The binder covers a mostly helical surface of a Nif11 domain-containing protein from Synechococcales, where leucine and methionine side chains lie among serines and asparagine. It is a nanobody, with three binding loops (CDR1 to CDR3), numbered sequentially rather than by an antibody scheme. Every structure and binding outcome here comes from computation, not experiment.

Target sequence: MDNHSQGNEDNLLIDRIHALSMALRSSPNLASMVRSSTNPQQIVDIAQSLNIEISIQLLRKFSSQLSAPYWPWENQNSEMRRKFFED

Starting nanobody: QVKLEESGGGLVQAGRSLRLSCAASEHLSSLVTIGWFRQAPGKERESVAVIIVDSSVISYADSVKGRFTISRDNAKKTLYLQMNSLKPEDTAVYYCAALPFDSGGKRSWGQGTQVTVSS

Folding the sequences together gives this model.
Amino acid sequence: MDNHSQGNEDNLLIDRIHALSMALRSSPNLASMVRSSTNPQQIVDIAQSLNIEISIQLLRKFSSQLSAPYWPWENQNSEMRRKFFED
Amino acid sequence: QVKLEESGGGLVQAGRSLRLSCAASEHLSSLVTIGWFRQAPGKERESVAVIIVDSSVISYADSVKGRFTISRDNAKKTLYLQMNSLKPEDTAVYYCAALPFDSGGKRSWGQGTQVTVSS
Repeated sequence: MDNHSQGNEDNLLIDRIHALSMALRSSPNLASMVRSSTNPQQIVDIAQSLNIEISIQLLRKFSSQLSAPYWPWENQNSEMRRKFFED
Repeated sequence: QVKLEESGGGLVQAGRSLRLSCAASEHLSSLVTIGWFRQAPGKERESVAVIIVDSSVISYADSVKGRFTISRDNAKKTLYLQMNSLKPEDTAVYYCAALPFDSGGKRSWGQGTQVTVSS
């Protein structure tokens, strides 16, 4: 119905992923926690500790674009990334 | 396992100030984040102010910017929240919360301290 509304909502959600990424670049300890995560809820919980509201669905949606070394899938093939989000 | 104990809550008149303290059982450098959260009656718990410990980056909720100041004393293992220009809307139970290393993202929470702001 309203493409502007959907597009604006996606941009706001992308801003949250960027805020999380900025925090991870500034904090080796936070980055280490994310790198050690074994499921997406752990990353959501870490983000919540920073007052950054994201969902597993949002994280999955943009995961193929998240290639920095501290992501647990760190440019892994699509099967490894898919497995992280399924289990 | 870090233990957190809040103190300093009470009844205060609108427009006045209150300072909360949170004593931690460990040095703050052993934590990844530490901060203040609050829950008003009938509402969900919300973030107030958070410190990323190793970078010292601080984040505030929009509703408290310019009125509240988070700070810490590493030697005393204590986190503070200075709350100025208090409003009735600030009435809540205030919680200290910390994210330790190797927690899997799971925060440790204090018991909470009640702040009540009368008009």

Each mutant is made from the running best and compared with it. Substitutions always refer to the binder.

## Position 50

Q: What does V50->S do in CDR2?

A: The mutant performs about the same in silico, so the running best stays. Valine only grazes target S49, whereas serine hydrogen-bonds to its backbone, and binder S47 gains a bond to the backbone of target Q48. Extra hydrogen bonds need not help, perhaps because they replace bonds to water.

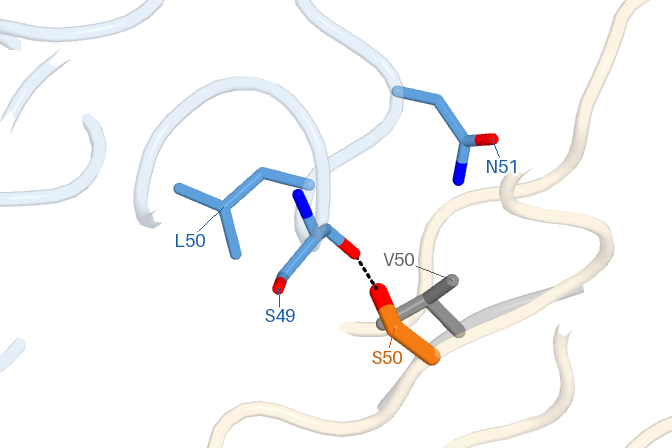
V50->S near target S49, L50 and N51, with the old side chain gray, the new one orange and target residues blue. Throughout, dashed lines are the polar contacts of just the one model drawn; only those that persist from model to model count as bonds in the text.

## Positions 50 and 54

Q: How do two leucines in CDR2, V50->L and D54->L, fare?

A: They underperform badly in silico, leaving no reliable pose, and are dropped. Binder D54 had hydrogen-bonded to target S27 and N29, including the N29 backbone. Leucine's side chain cannot do that, though the larger residue at 50 may also matter.

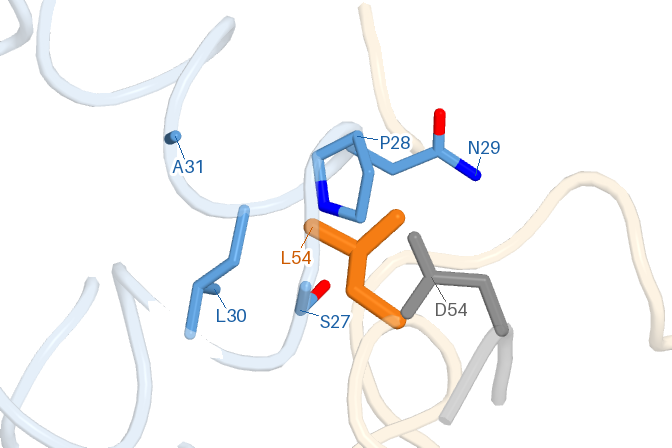
D54->L overlaid on the earlier pose, near target S27, N29 and L30.

## Positions 56 and 99

Q: What follows from S56->G in CDR2 with L99->Y in CDR3?

A: This mutant is predicted to bind more tightly and becomes the running best. Tyrosine keeps leucine's packing on target M33 and also reaches I46, while binder V50 now rests against target L50. Position 56 makes no lasting contact either way. The ring's wider hydrophobic coverage is a plausible cause, but neither substitution is tested alone.

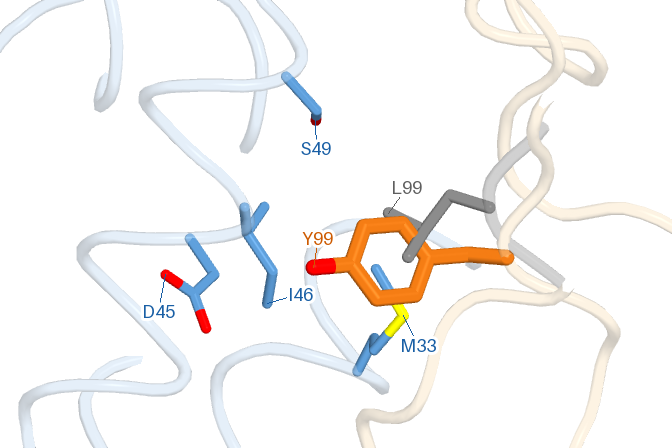
L99->Y near target M33, D45, I46 and S49.

## Positions 50 and 107

Q: What about V50->Y in CDR2 with R107->Q in CDR3?

A: Predicted binding is far weaker, with no dependable pose, so both are discarded. Valine had packed against target L50, and arginine had hydrogen-bonded to target Q48. Tyrosine may be too bulky, or glutamine too short.

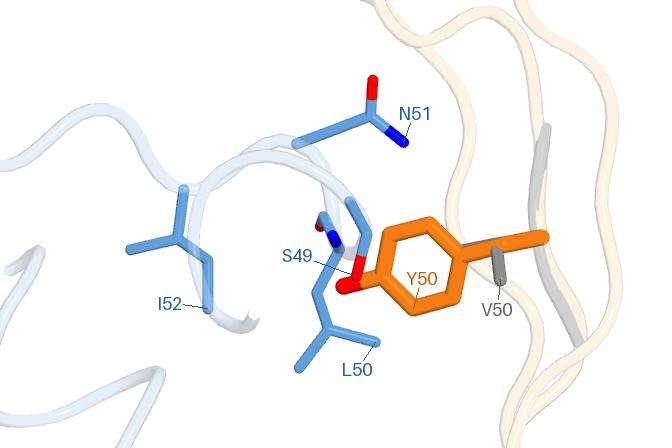
V50->Y overlaid on the earlier pose, near target S49, L50 and N51.

## Positions 54 and 101

Q: How does D54->Y combine with F101->L in CDR3?

A: The pair underperforms severely in silico and is rejected. Both original residues lay against target N29, with aspartate also bonding to its backbone and to S27. A large ring may not suit that polar spot, but without a credible pose the cause is uncertain.

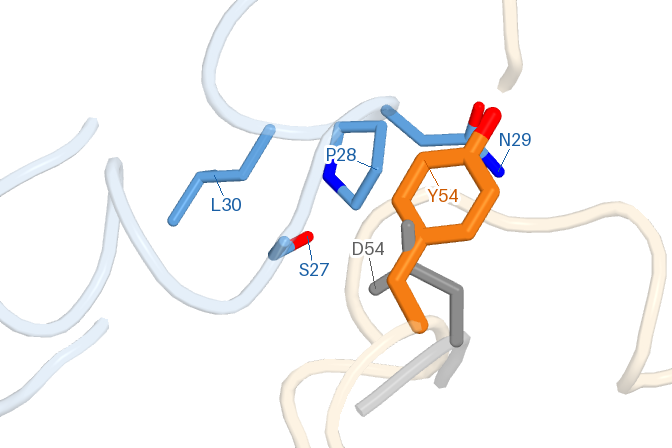
D54->Y overlaid on the earlier pose, near target S27, P28 and N29.

## Position 107

Q: Does R107->K make a difference?

A: Hardly any in silico, and arginine stays. Lysine gives up the hydrogen bond to target Q48 and only brushes D45 and S49. That bond seems dispensable, at least while the positive charge remains.

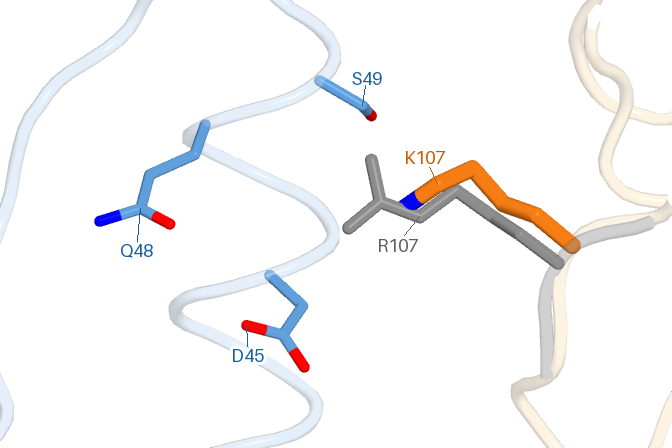
R107->K near target D45, Q48 and S49.

## Positions 55 and 99

Q: What happens with S55->R in CDR2 and Y99->K?

A: The mutant is predicted to bind much more weakly, has no trustworthy pose and is set aside. Serine had fitted against target S26 and S27, and tyrosine against M33 and I46. Crowding at the first site or a charge on the hydrophobic second could be responsible.

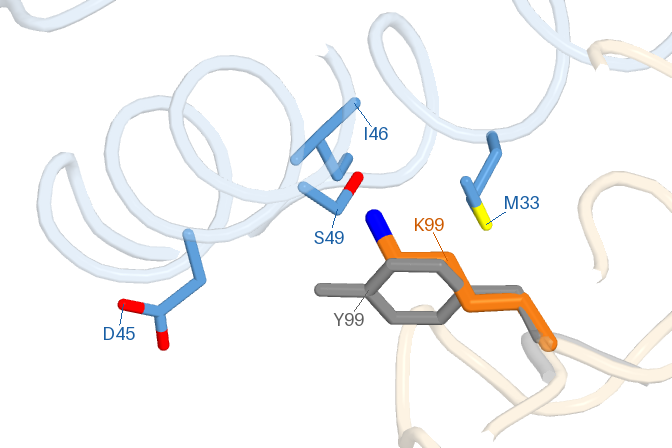
Y99->K overlaid on the earlier pose, near target M33, D45 and I46.

## Position 33

Q: What is the effect of T33->I in CDR1?

A: It outperforms in silico and takes over as the running best. Threonine barely reaches target L30 and L50, while isoleucine packs against both. Binder I52 also meets target L30 and binder R107 bonds to target S49, although binder S55 leaves target S26. This lone substitution earns the credit, probably because a larger, nonpolar branch suits the two leucines better than a hydroxyl does.

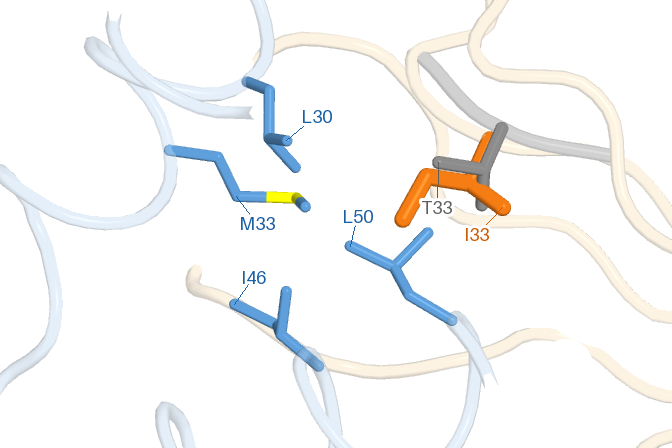
T33->I near target L30, M33, I46 and L50.

## Positions 59 and 105

Q: How do S59->G in CDR2 and G105->P in CDR3 fare?

A: Far weaker binding is predicted, with no convincing pose, and neither is kept. Serine had hydrogen-bonded to target N51 and the L50 backbone, while glycine only skimmed M33. The pair removes one side chain and stiffens a loop, and either could matter.

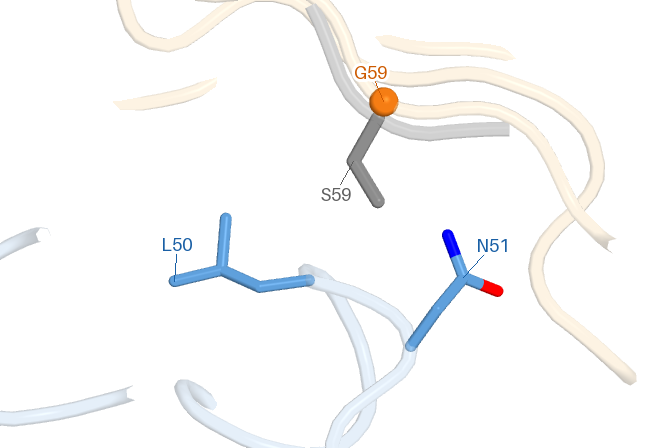
S59->G overlaid on the earlier pose, near target L50 and N51.

## Positions 104 and 105

Q: What comes of G104->H and G105->I, neighbors in CDR3?

A: Predicted binding is about level, leaving the running best unchanged. Isoleucine packs against target M33, S36, Q42 and I46, but position 104 loses its backbone hydrogen bond to Q42 and now merely grazes it. Gain and loss may cancel.

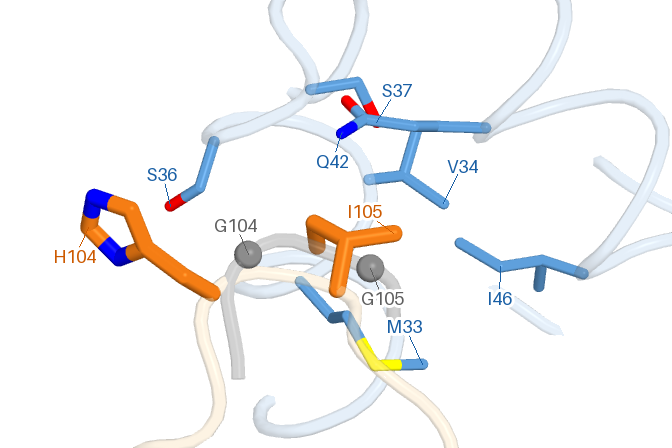
G105->I and G104->H near target M33, S36, Q42 and I46.

## Positions 54 and 103

Q: What does D54->I do alongside S103->V in CDR3?

A: The mutant falls far behind in silico, lacks a reliable pose and is dropped. Serine had scarcely touched target M33, so losing aspartate's bonds to target S27 and N29 is the likelier cause.

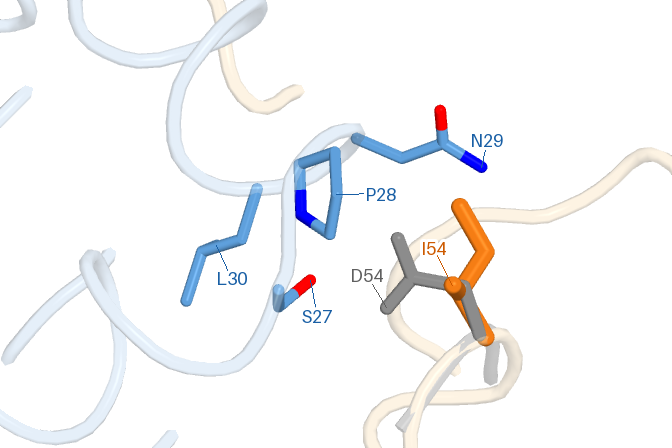
D54->I overlaid on the earlier pose, near target S27, N29 and L30.

## Positions 54 and 104

Q: And D54->S with G104->D?

A: These are predicted to bind far more weakly, with no firm pose, and are discarded. Serine is polar but lacks aspartate's reach and charge for engaging target S27 and N29. Replacing glycine may also disturb its backbone bond to target Q42.

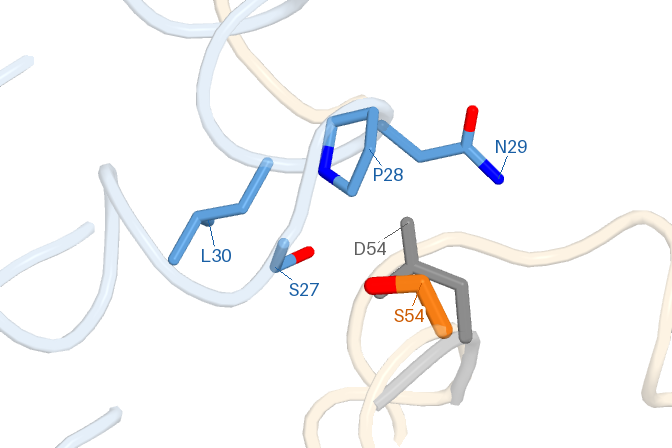
D54->S overlaid on the earlier pose, near target S27, P28 and N29.

## Positions 59 and 103

Q: What do two charges, S59->R and S103->E, bring?

A: They bring no clear change in silico and are not kept. Arginine retains the bond to the target L50 backbone and packs on target L50 and I52, but loses the bond to N51. Glutamate finds no steady partner. Nearby, binder I33 gains packing on target M33 and binder F37 on target Q48, without net benefit.

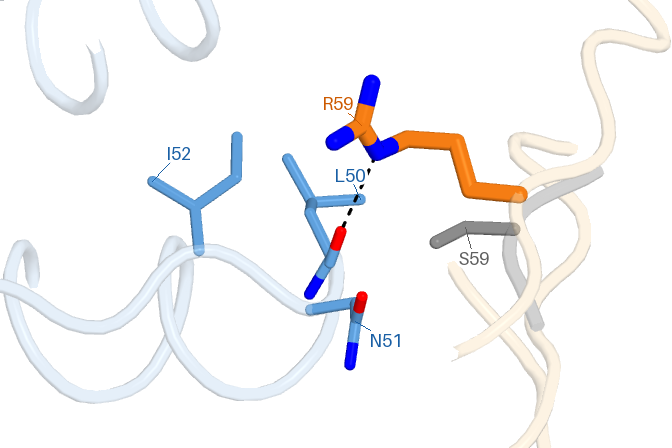
S59->R near target L50, N51 and I52.

## Position 59

Q: How does S59->I fare alone?

A: It roughly ties in silico, so serine stays. Isoleucine trades both hydrogen bonds for packing against target L50, and binder S47 loses its bond to target N51. Packing can apparently substitute for polar contacts here.

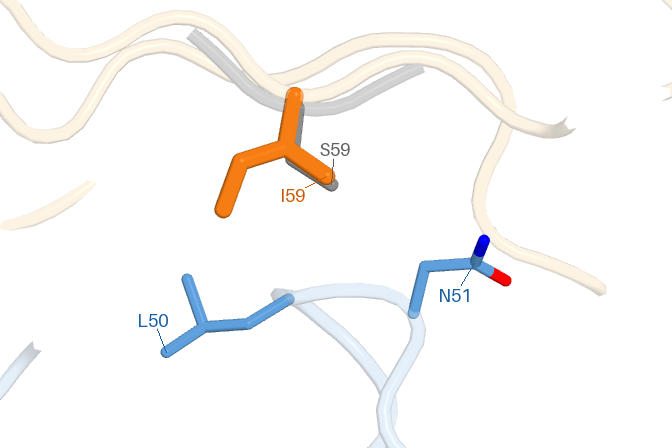
S59->I near target L50 and N51.

## Positions 101 and 107

Q: What results from F101->S with R107->H?

A: The mutant is predicted to bind more weakly and is rejected. Serine loses phenylalanine's contact with target N29. Histidine, shorter and mostly neutral, only brushes target S49, where arginine bonded to both Q48 and S49. Binder G104 also loses its bond to target Q42, and binder S55 regaining target S26 seems not to compensate.

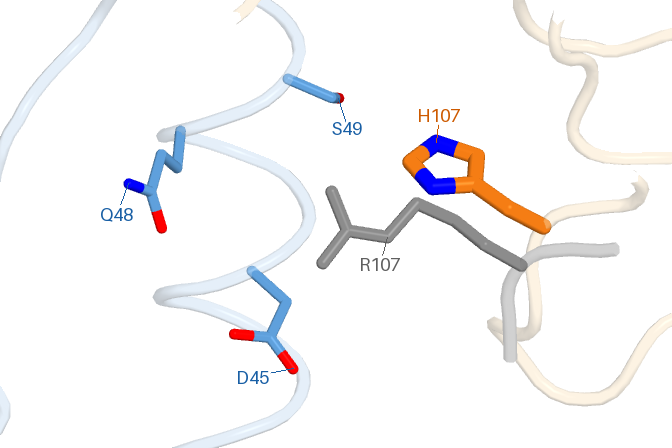
R107->H near target D45, Q48 and S49.

## Positions 33 and 104

Q: How does I33->P with G104->L compare?

A: It underperforms heavily in silico, with no credible pose, and is not carried forward. Isoleucine had packed on target L30 and L50, and glycine's backbone had bonded to Q42. Proline offers less reach and may distort CDR1, though leucine could also upset CDR3.

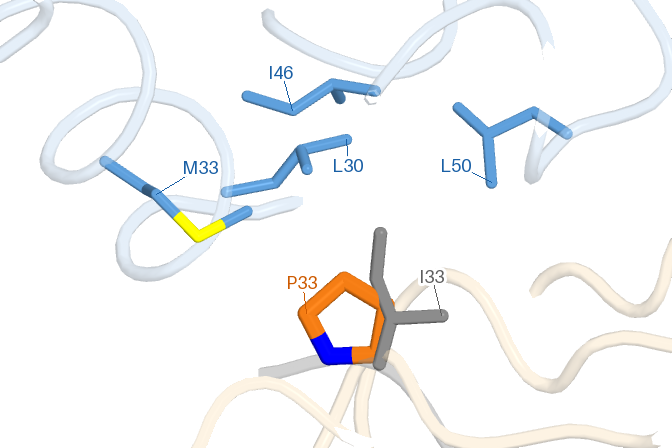
I33->P overlaid on the earlier pose, near target L30, M33 and L50.

## Positions 101 and 105

Q: What happens when F101->A accompanies G105->P?

A: Tighter binding is predicted, making this the running best. Proline packs against target S37 and Q42, while alanine gives up target N29 and binder G104 loses its bond to Q42. Proline may steady the loop, but the contacts alone do not explain the gain or divide the credit. Its earlier failure may have reflected S59->G or that particular pairing.

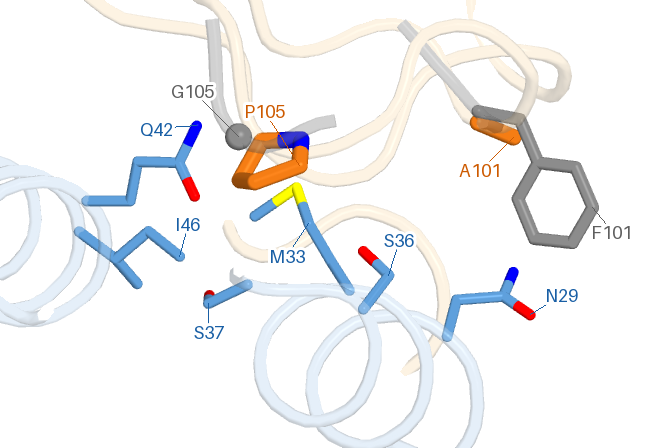
G105->P and F101->A near target N29, M33, S37 and Q42.

## Position 54

Q: What does D54->N do alone?

A: It underperforms in silico, so aspartate stays. Asparagine loses the bonds to target S27 and the N29 backbone, and just grazes N29. Binder I52 also leaves target L30, despite new contacts from binder S59 to target N51 and binder P105 to target S36. As the two side chains are similar in size, the carboxylate, with two charged hydrogen-bond acceptors, is probably what matters.

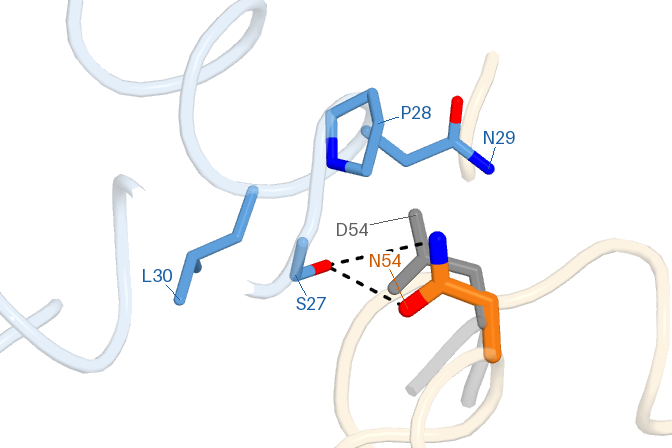
D54->N near target S27, P28, N29 and L30.

## What the predictions favor

The overall best carries T33->I, S56->G, L99->Y, F101->A and G105->P. It has a confidently modelled interface and is predicted to bind far more tightly than the starting design.

Final nanobody: QVKLEESGGGLVQAGRSLRLSCAASEHLSSLVIIGWFRQAPGKERESVAVIIVDSGVISYADSVKGRFTISRDNAKKTLYLQMNSLKPEDTAVYYCAAYPADSGPKRSWGQGTQVTVSS

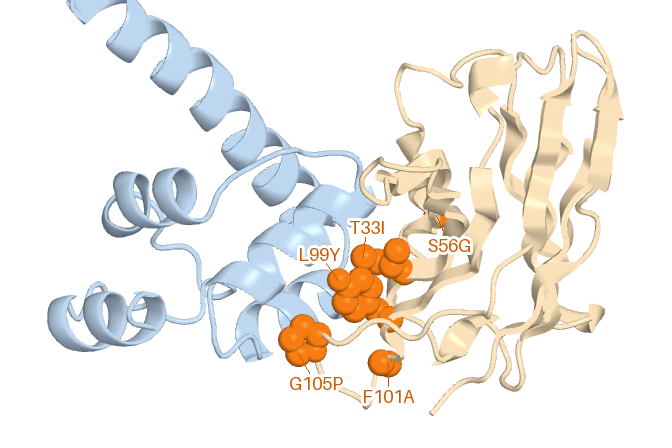
The whole final complex, with the target pale blue, the binder pale orange and side chains that differ from the start as orange spheres.

The predictions favor nonpolar cover over target L30, M33, I46 and L50, supplied by binder V32, I33, V50, I52 and Y99. Isoleucine at 33 is the best-isolated gain. Beside this patch, they favor aspartate at binder 54, facing target S27 and N29. Every mutant replacing it fared worse, including asparagine alone.

At the edges, they favor proline at binder 105, against target S37 and Q42, together with alanine at 101. A long positive side chain suits binder 107, where arginine ends up forming a salt bridge with target D45. Binder S47 and S59 add hydrogen bonds around target S49 to N51, though 59 also accepts isoleucine or arginine.

Above all, the predictions argue against replacing binder D54. Large side chains at binder 50, arginine at 55, lysine at 99, proline at 33 and glycine at 59 also deserve caution, though each failed only in combination.